Editing a nanobody against ribosomal protein L30e

The target was the archaeal 50S ribosomal protein L30e.

Target sequence: MDISVKIKKAETNGNLIIGLNSVMVAVRQGNLSDVILSSNCPGNIRDDVTYTAKLSKVPVADFDGDSSDLGEICRKPFNISVLGLSEKKA

Starting nanobody, numbered sequentially along the chain: DVQLVESGGGLVQPGGSLRLSCAASESISSLYRLAWYRQGPGEQRELVAVISFLGLINYADSVKGRFTISRDNAKNMVYLLMSNLRPEDTAVYYCNRGPNGPWGQGTQVTVSS

In silico complex, binder last:
């Protein structure tokens, strides 16, 4: 299934966690289903997120698009480099 | 709330195999995270395997290569196929969506010669 389709479904249901800080908190708590990184996510951020997610056994996916593309799919007026998917609403 | 009920545990010799099943009370196709946890005697509950909303899979290092998680959305089932079992795999196994309950009864797996 296309990652974009699943992101749009999560957006509609209020299941997006947006941004590095919010995603990292959710990763450490273990209640995050997936982490998604934009193609242009800065390398130091990508490395830190990937390492932290590995410790918490949270899968990480690479989105085939840059942070502008990811922002558009999430219906946000800003770029998104780090995105989380979780069924728990904030 | 979705209820998840574990089954398929039992007594098995080292090197043996078991398949655990997790039946959901409603459709799991919209559930994001489905996972198996286990708790051995005197131990804290630990994550064993997870399958994500995107269909990605992670395993605990201690079971990697020996255990396989899968989901069957049509049957509302999550499975854990355990191969090459060891005495340290002895535990109550739980199926859940997250680390913070609620927990079912679990299913006992005992690996003993």
């Amino acid at each position: 299934m296309d990652i974009s389709v699943k992101i749009k479904k999560a957006e509609t249901n209020g299941n997006l966690i947006i941004g590095l800080n919010s995603v990292m908190v959710a990763v450490r708590q273990g209640n995050l289903s997936d982490v998604i990184l934009s193609s242009n996510c800065p390398g130091n951020i990508r490395d830190d997120v990937t390492y932290t997610a590995k410790l918490s056994k949270v899968p990480v996916a690479d989105f085939d698009g840059d942070s502008s593309d990811l922002g558009e799919i999430c219906r946000k007026p800003f770029n998104i480099s780090v995105l989380g998917l979780s069924e728990k609403k904030a | 709330d979705v209820q998840l009920v574990e089954s398929g545990g039992g007594l098995v010799q080292p090197g043996g195999s078991l398949r655990l099943s997790c039946a959901a009370s409603e459709s799991i196709s919209s559930l994001y995270r489905l996972a198996w946890y286990r708790q051995g005697p005197g131990e804290q509950r630990e994550l064993v395997a997870v399958i994500s909303f995107l269909g990605l899979i992670n395993y605990a290092d201690s079971v990697k290569g020996r255990f396989t998680i899968s989901r069957d959305n049509a049957k509302n089932m999550v499975y854990l196929l355990m191969s090459n079992l060891r005495p340290e795999d002895t535990a109550v196994y739980y199926c859940n969506r997250g680390p913070n309950g609620p927990w079912g009864q679990g299913t006992q797996v005992t690996v003993s010669s």

Every structure and every effect on binding described here came from computation rather than measurement.

We began with R to G at position 33, in the binder's CDR1, where the arginine rested against the target's S33. With this edit in place, the binder was predicted to hold the target far more loosely than the starting design did. The model could not place it reliably. Glycine removes the side chain and frees the backbone, so the loop may have lost both contact and shape.

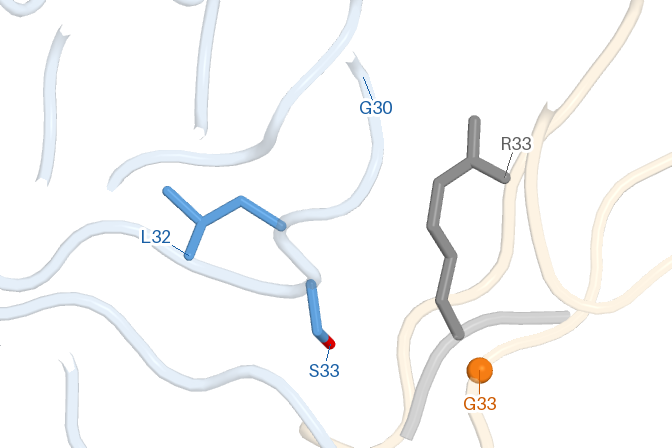
R to G at position 33, overlaid on the earlier pose near target G30, L32 and S33, with the old side chain gray, the new residue orange and the target blue. Only one of the repeated predictions is pictured each time, with dashes for its possible hydrogen bonds; only those that persist from model to model count as bonds in the text.

The next candidate made three edits in CDR2: S to D at position 52, F to L at 53 and N to D at 58. Binder S52 hydrogen-bonded to target D34, F53 lay against target K6, and N58 touched target K57 and P59. Computationally, this binder compared very unfavorably with the running best, still the starting design. No dependable pose emerged. An aspartate facing D34 could be repelled, though the three effects could not be separated.

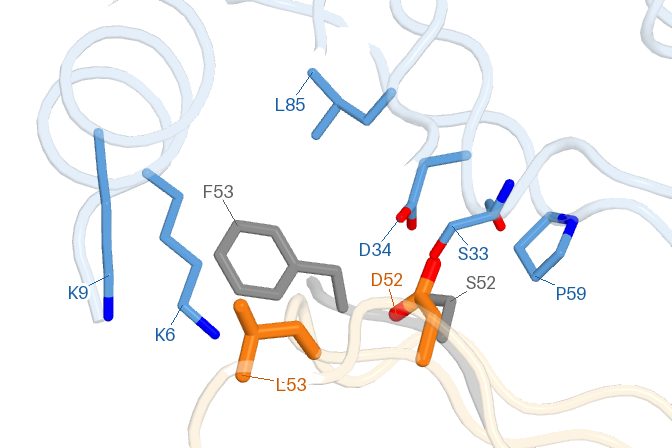
S to D at 52 and F to L at 53, overlaid on the earlier pose near target K6, D34 and P59.

Then came R to H at position 33, F to H at 53 and L to V at 56. The first two residues touched target S33 and K6, respectively, while binder L56 covered target P59 and A61. Predicted binding fell far below the running best, and the binder's placement was uncertain. All three replacements were smaller, so together they may have left the surface poorly filled.

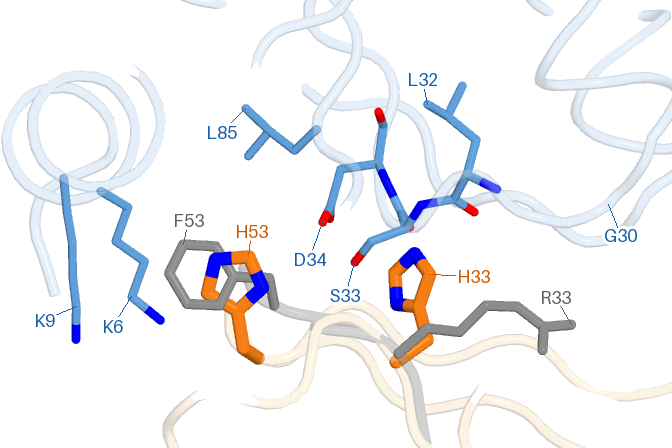
The histidine edits at 33 and 53, overlaid on the earlier pose near target K6, S33 and D34.

We turned to I to D at position 57, a CDR2 residue with no consistent target contact. With the aspartate, the binder was predicted to grip more tightly, and this candidate became the running best. The new side chain only grazed target P59, so the contacts did not explain the gain.

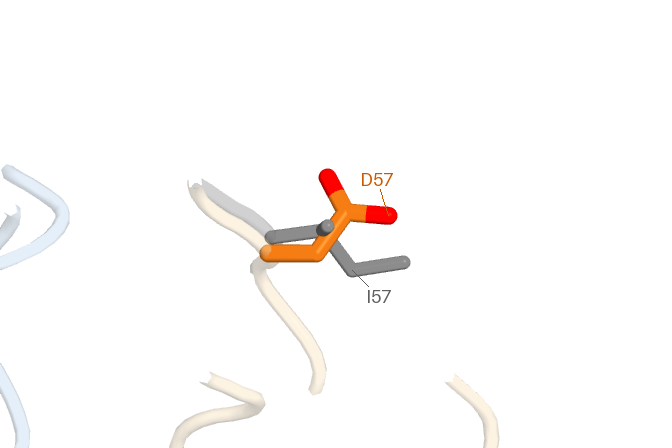
I to D at position 57, with no target residue near enough to draw.

On that background came S to Y at position 29, Y to R at 32 and N to D at 58. Binder S29 brushed target K9, and N58 leaned on target K57. Binder Y32, in CDR1, nestled among target A10, N15, S33, L85, S86 and E87, hydrogen-bonding to N15. In the calculation, this candidate bound much less favorably than the running best. It had no trustworthy pose. Losing the well-surrounded ring was a plausible cause, but the other edits may have contributed.

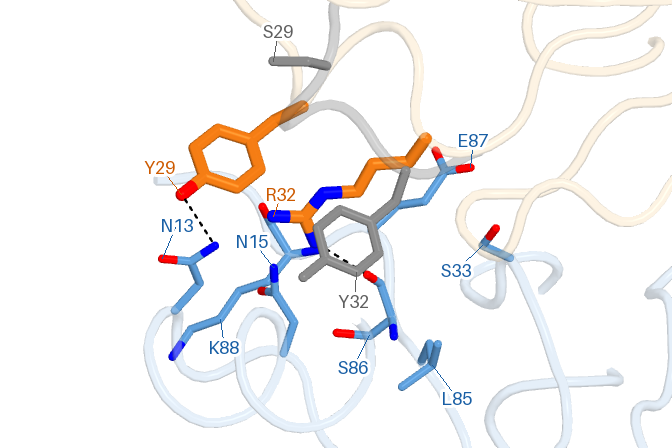
Y to R at 32 and S to Y at 29, with target N15, L85, S86 and E87.

Next was S to R at position 52 alone. The serine hydrogen-bonded to D34, on a target strand, and sat against target P59. Expected binding dropped sharply relative to the running best, and the model found no convincing arrangement. Arginine might seem a natural partner for aspartate, but this spot probably had room only for something small.

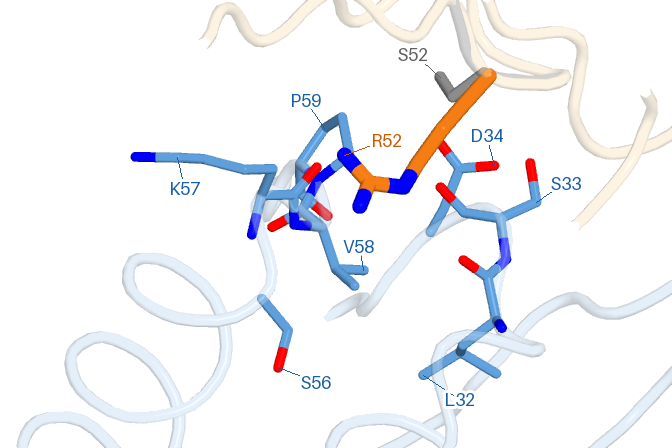
S to R at position 52, overlaid on the earlier pose near target S33, D34 and P59.

Another candidate combined Y to T at position 32, L to Y at 54 and G to Y at 55. Binder Y32 filled its niche beside target N15 and L85, L54 contacted target I3, K6, D34, I36 and L85, and G55 skimmed target K6. So edited, the binder was predicted to attach far more weakly than the running best. Its position was unresolved. Shrinking one extensive contact while crowding another could account for that, although no edit was isolated.

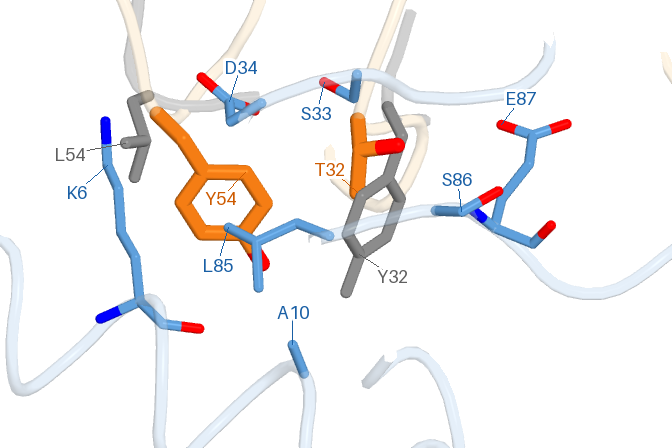
Y to T at 32 and L to Y at 54, overlaid on the earlier pose near target K6, D34 and L85.

We then had F to P at position 53. The phenylalanine lay against K6, on a target helix, and made backbone hydrogen bonds with target K6, S33 and D34. The modelled binding was much poorer than that of the running best, with no reliable pose. Proline lacks a backbone NH and restricts the chain, so it probably disrupted those bonds as well as removing the ring.

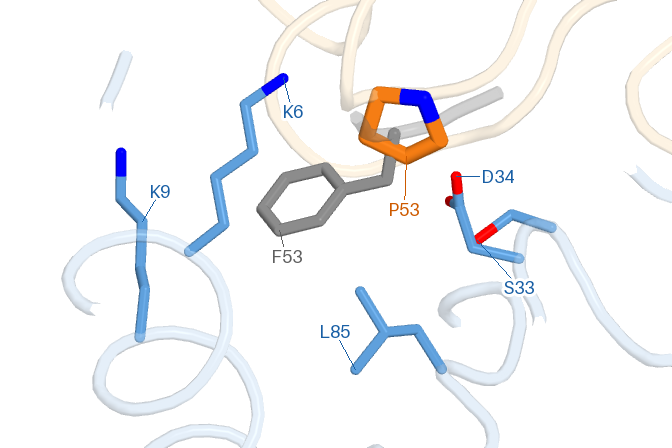
F to P at position 53, with target K6, S33 and D34.

The following edit was L to Q at position 56, where the leucine rested on target P59. Predicted binding went down against the running best. Glutamine still reached P59, so the contact survived, but a polar amide was presumably a poorer partner for proline's hydrocarbon ring.

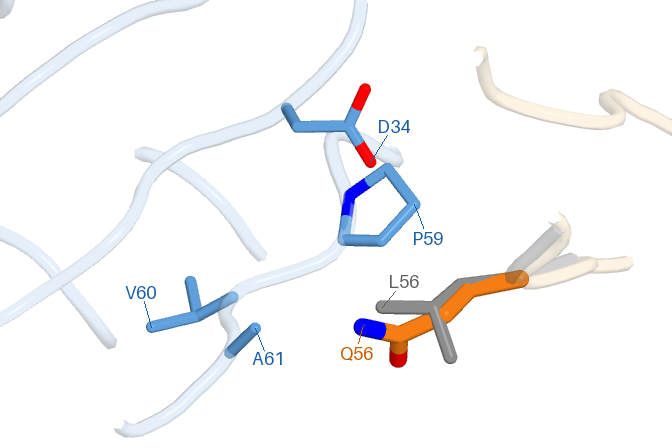
L to Q at position 56, with target P59, V60 and A61.

Nearby came N to V at position 58, where the asparagine leaned on target K57. With valine there, the binder was expected to hold on more tightly, and this candidate became the running best. Valine touched both K57 and P59. A compact nonpolar side chain likely suited the proline ring and the hydrocarbon stem of the lysine.

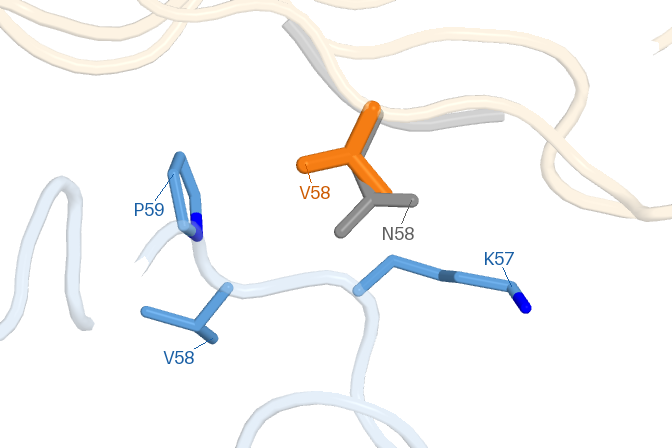
N to V at position 58, with target K57, V58 and P59.

In CDR3, we saw R to K at position 97, whose arginine formed a salt bridge with target E87. Computationally, this binder performed comparably to the running best, and the edit was not kept. Lysine made the same bridge, suggesting that either positive side chain could serve.

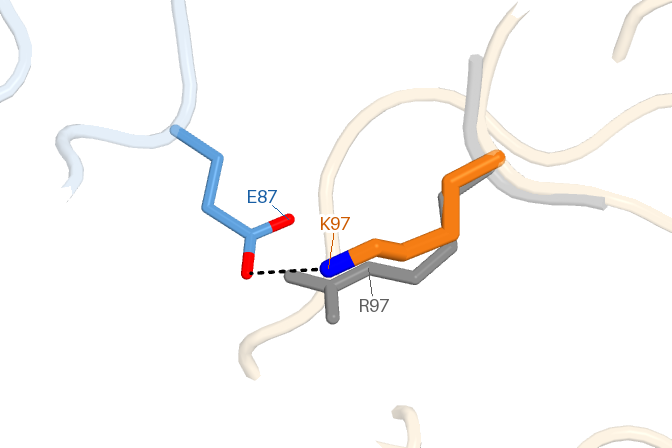
R to K at position 97, with target E87.

The next candidate joined L to I at position 31, G to E at 55 and G to A at 101. Binder L31 grazed target E87, and neither glycine had a lasting target contact. Predicted binding rose above the running best, and all three edits were carried forward. Binder E55 formed a salt bridge with target K6, while I31 still only grazed E87 and A101 made no steady contact. Elsewhere, binder Y32 gained a backbone hydrogen bond to target S33, and binder R33 bonded to the backbone of target S56 and K57. The new charge pair was an appealing explanation, but it was never tested alone.

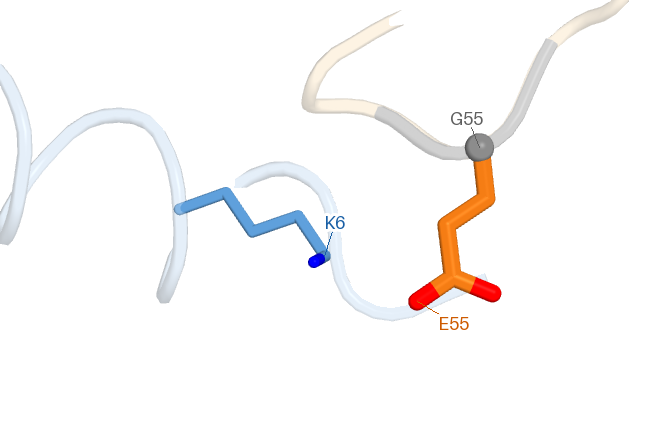
G to E at position 55, with target K6.

We returned to CDR1 for Y to N at position 32. The tyrosine still spanned target A10, N15, S33 and L85 through E87. With asparagine, the binder was predicted to bind far more loosely than the running best. It kept the backbone bond to S33, bonded to the backbone of S86 and touched E87, but lost A10, N15 and L85. Binder F53 picked up contact with target L85, and L54 a backbone bond to target D34. Apparently these could not replace a large ring filling the niche.

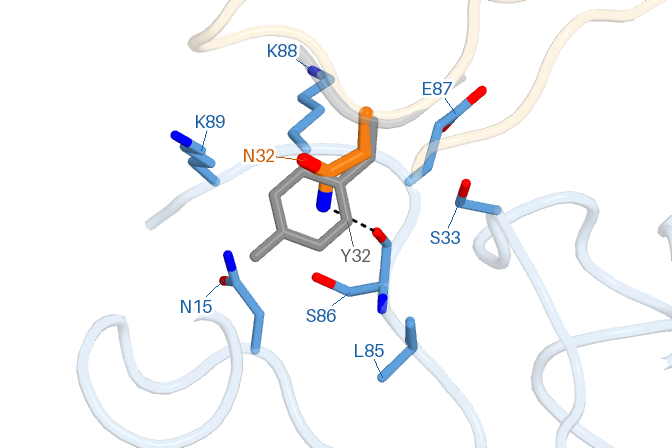
Y to N at position 32, with target N15, S33, L85, S86 and E87.

Then came S to G at position 30, where the serine made only glancing contact with target E87. The computed binding was similar to that of the running best, which stayed in place. Glycine skimmed E87 too, so the serine's side chain probably contributed little.

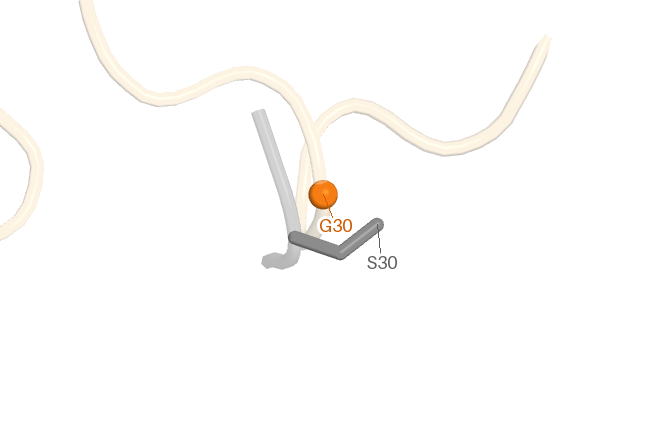
S to G at position 30, with no target residue near enough to draw.

Another combination was S to H at position 30, S to N at 52 and Y to L at 59. Binder S30 and Y59 lightly brushed target E87 and K57, respectively, while S52 held its hydrogen bond to target D34. Expected binding fell steeply from the running best, and no credible pose was found. Crowding at 52 would fit the earlier arginine result, though the accompanying edits left that uncertain.

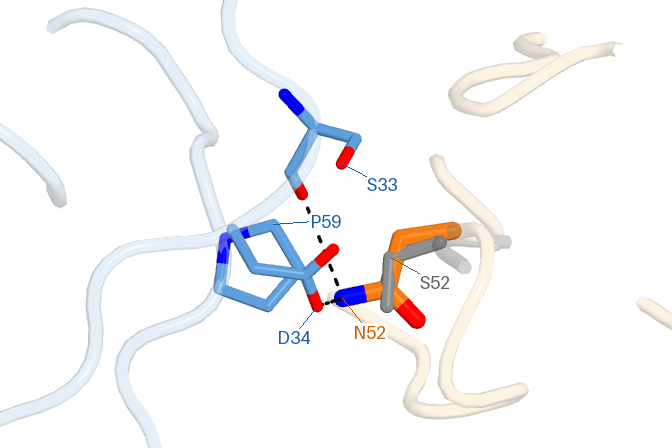
S to N at position 52, with target S33, D34 and P59.

Next came R to W at position 33, V to W at 58 and R to D at 97. Binder R33 bonded to the backbone of target S56 and K57, V58 touched target K57 and P59, and R97 paired with target E87. With these edits, the binder was predicted to hold far more weakly than the running best. The model could not settle on a placement. Two bulky rings and an acid facing E87 each offered a possible reason.

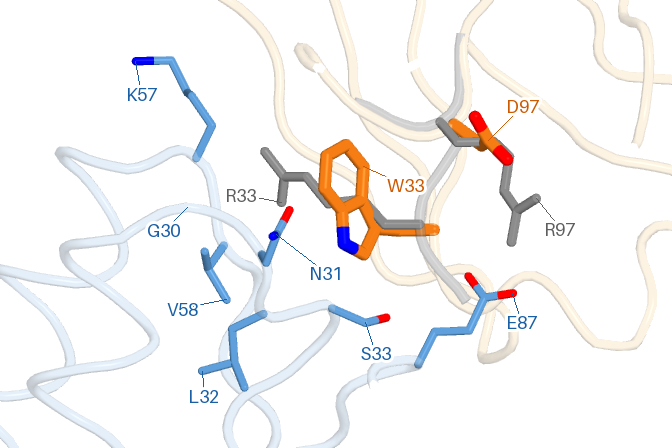
R to W at 33 and R to D at 97, overlaid on the earlier pose near target S33, K57 and E87.

We also saw G to N at position 98, a CDR3 residue without regular target contact. In the calculation, this binder bound about as well as the running best, and the edit was left behind. Asparagine found no steady partner either, which probably explained the indifference.

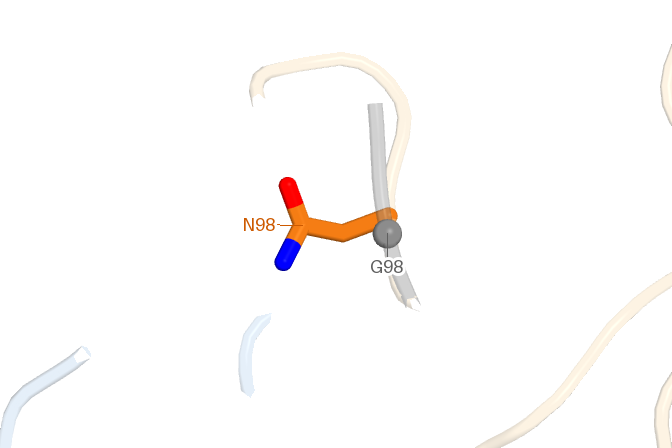
G to N at position 98, with no target residue near enough to draw.

The best design overall thus carried five edits: L to I at position 31, G to E at 55, I to D at 57, N to V at 58 and G to A at 101. Its predicted binding was far better than that of the start, and its interface was modelled with confidence.

Its sequence was: DVQLVESGGGLVQPGGSLRLSCAASESISSIYRLAWYRQGPGEQRELVAVISFLELDVYADSVKGRFTISRDNAKNMVYLLMSNLRPEDTAVYYCNRGPNAPWGQGTQVTVSS

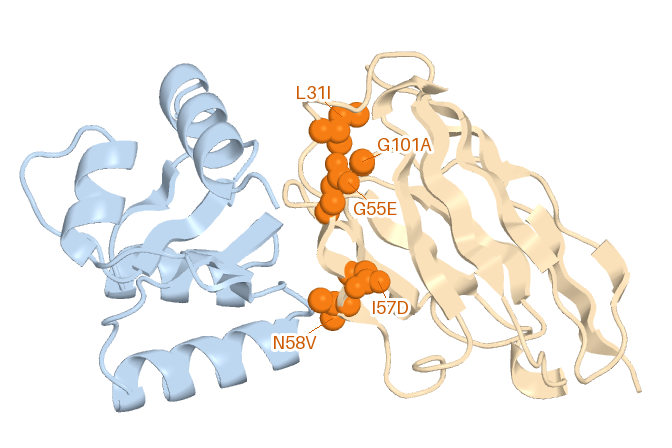
The whole final complex, with the target pale blue, the binder pale orange and the side chains that differ from the start as orange spheres.

So what did this target want? In CDR1, the predictions favored a large aromatic side chain, tyrosine, at binder position 32, beside target N15 and L85, and arginine at 33, reaching the target backbone at S56 and K57. In CDR2, they favored a small serine at 52 for target D34, and phenylalanine at 53 with its backbone bonds intact. Nonpolar leucines at 54 and 56 and valine at 58 covered the target around I36, L85 and P59, with framework L47 against target K57. Aspartate at 57 helped for unclear reasons.

The favored design also paired opposite charges: arginine at binder position 97 met target E87, with lysine doing about as well, and glutamate at 55 met target K6, although its individual benefit was unproven. The predictions argued against a small residue at 32, glycine at 33, bulk at 52, proline at 53 and a polar amide at 56.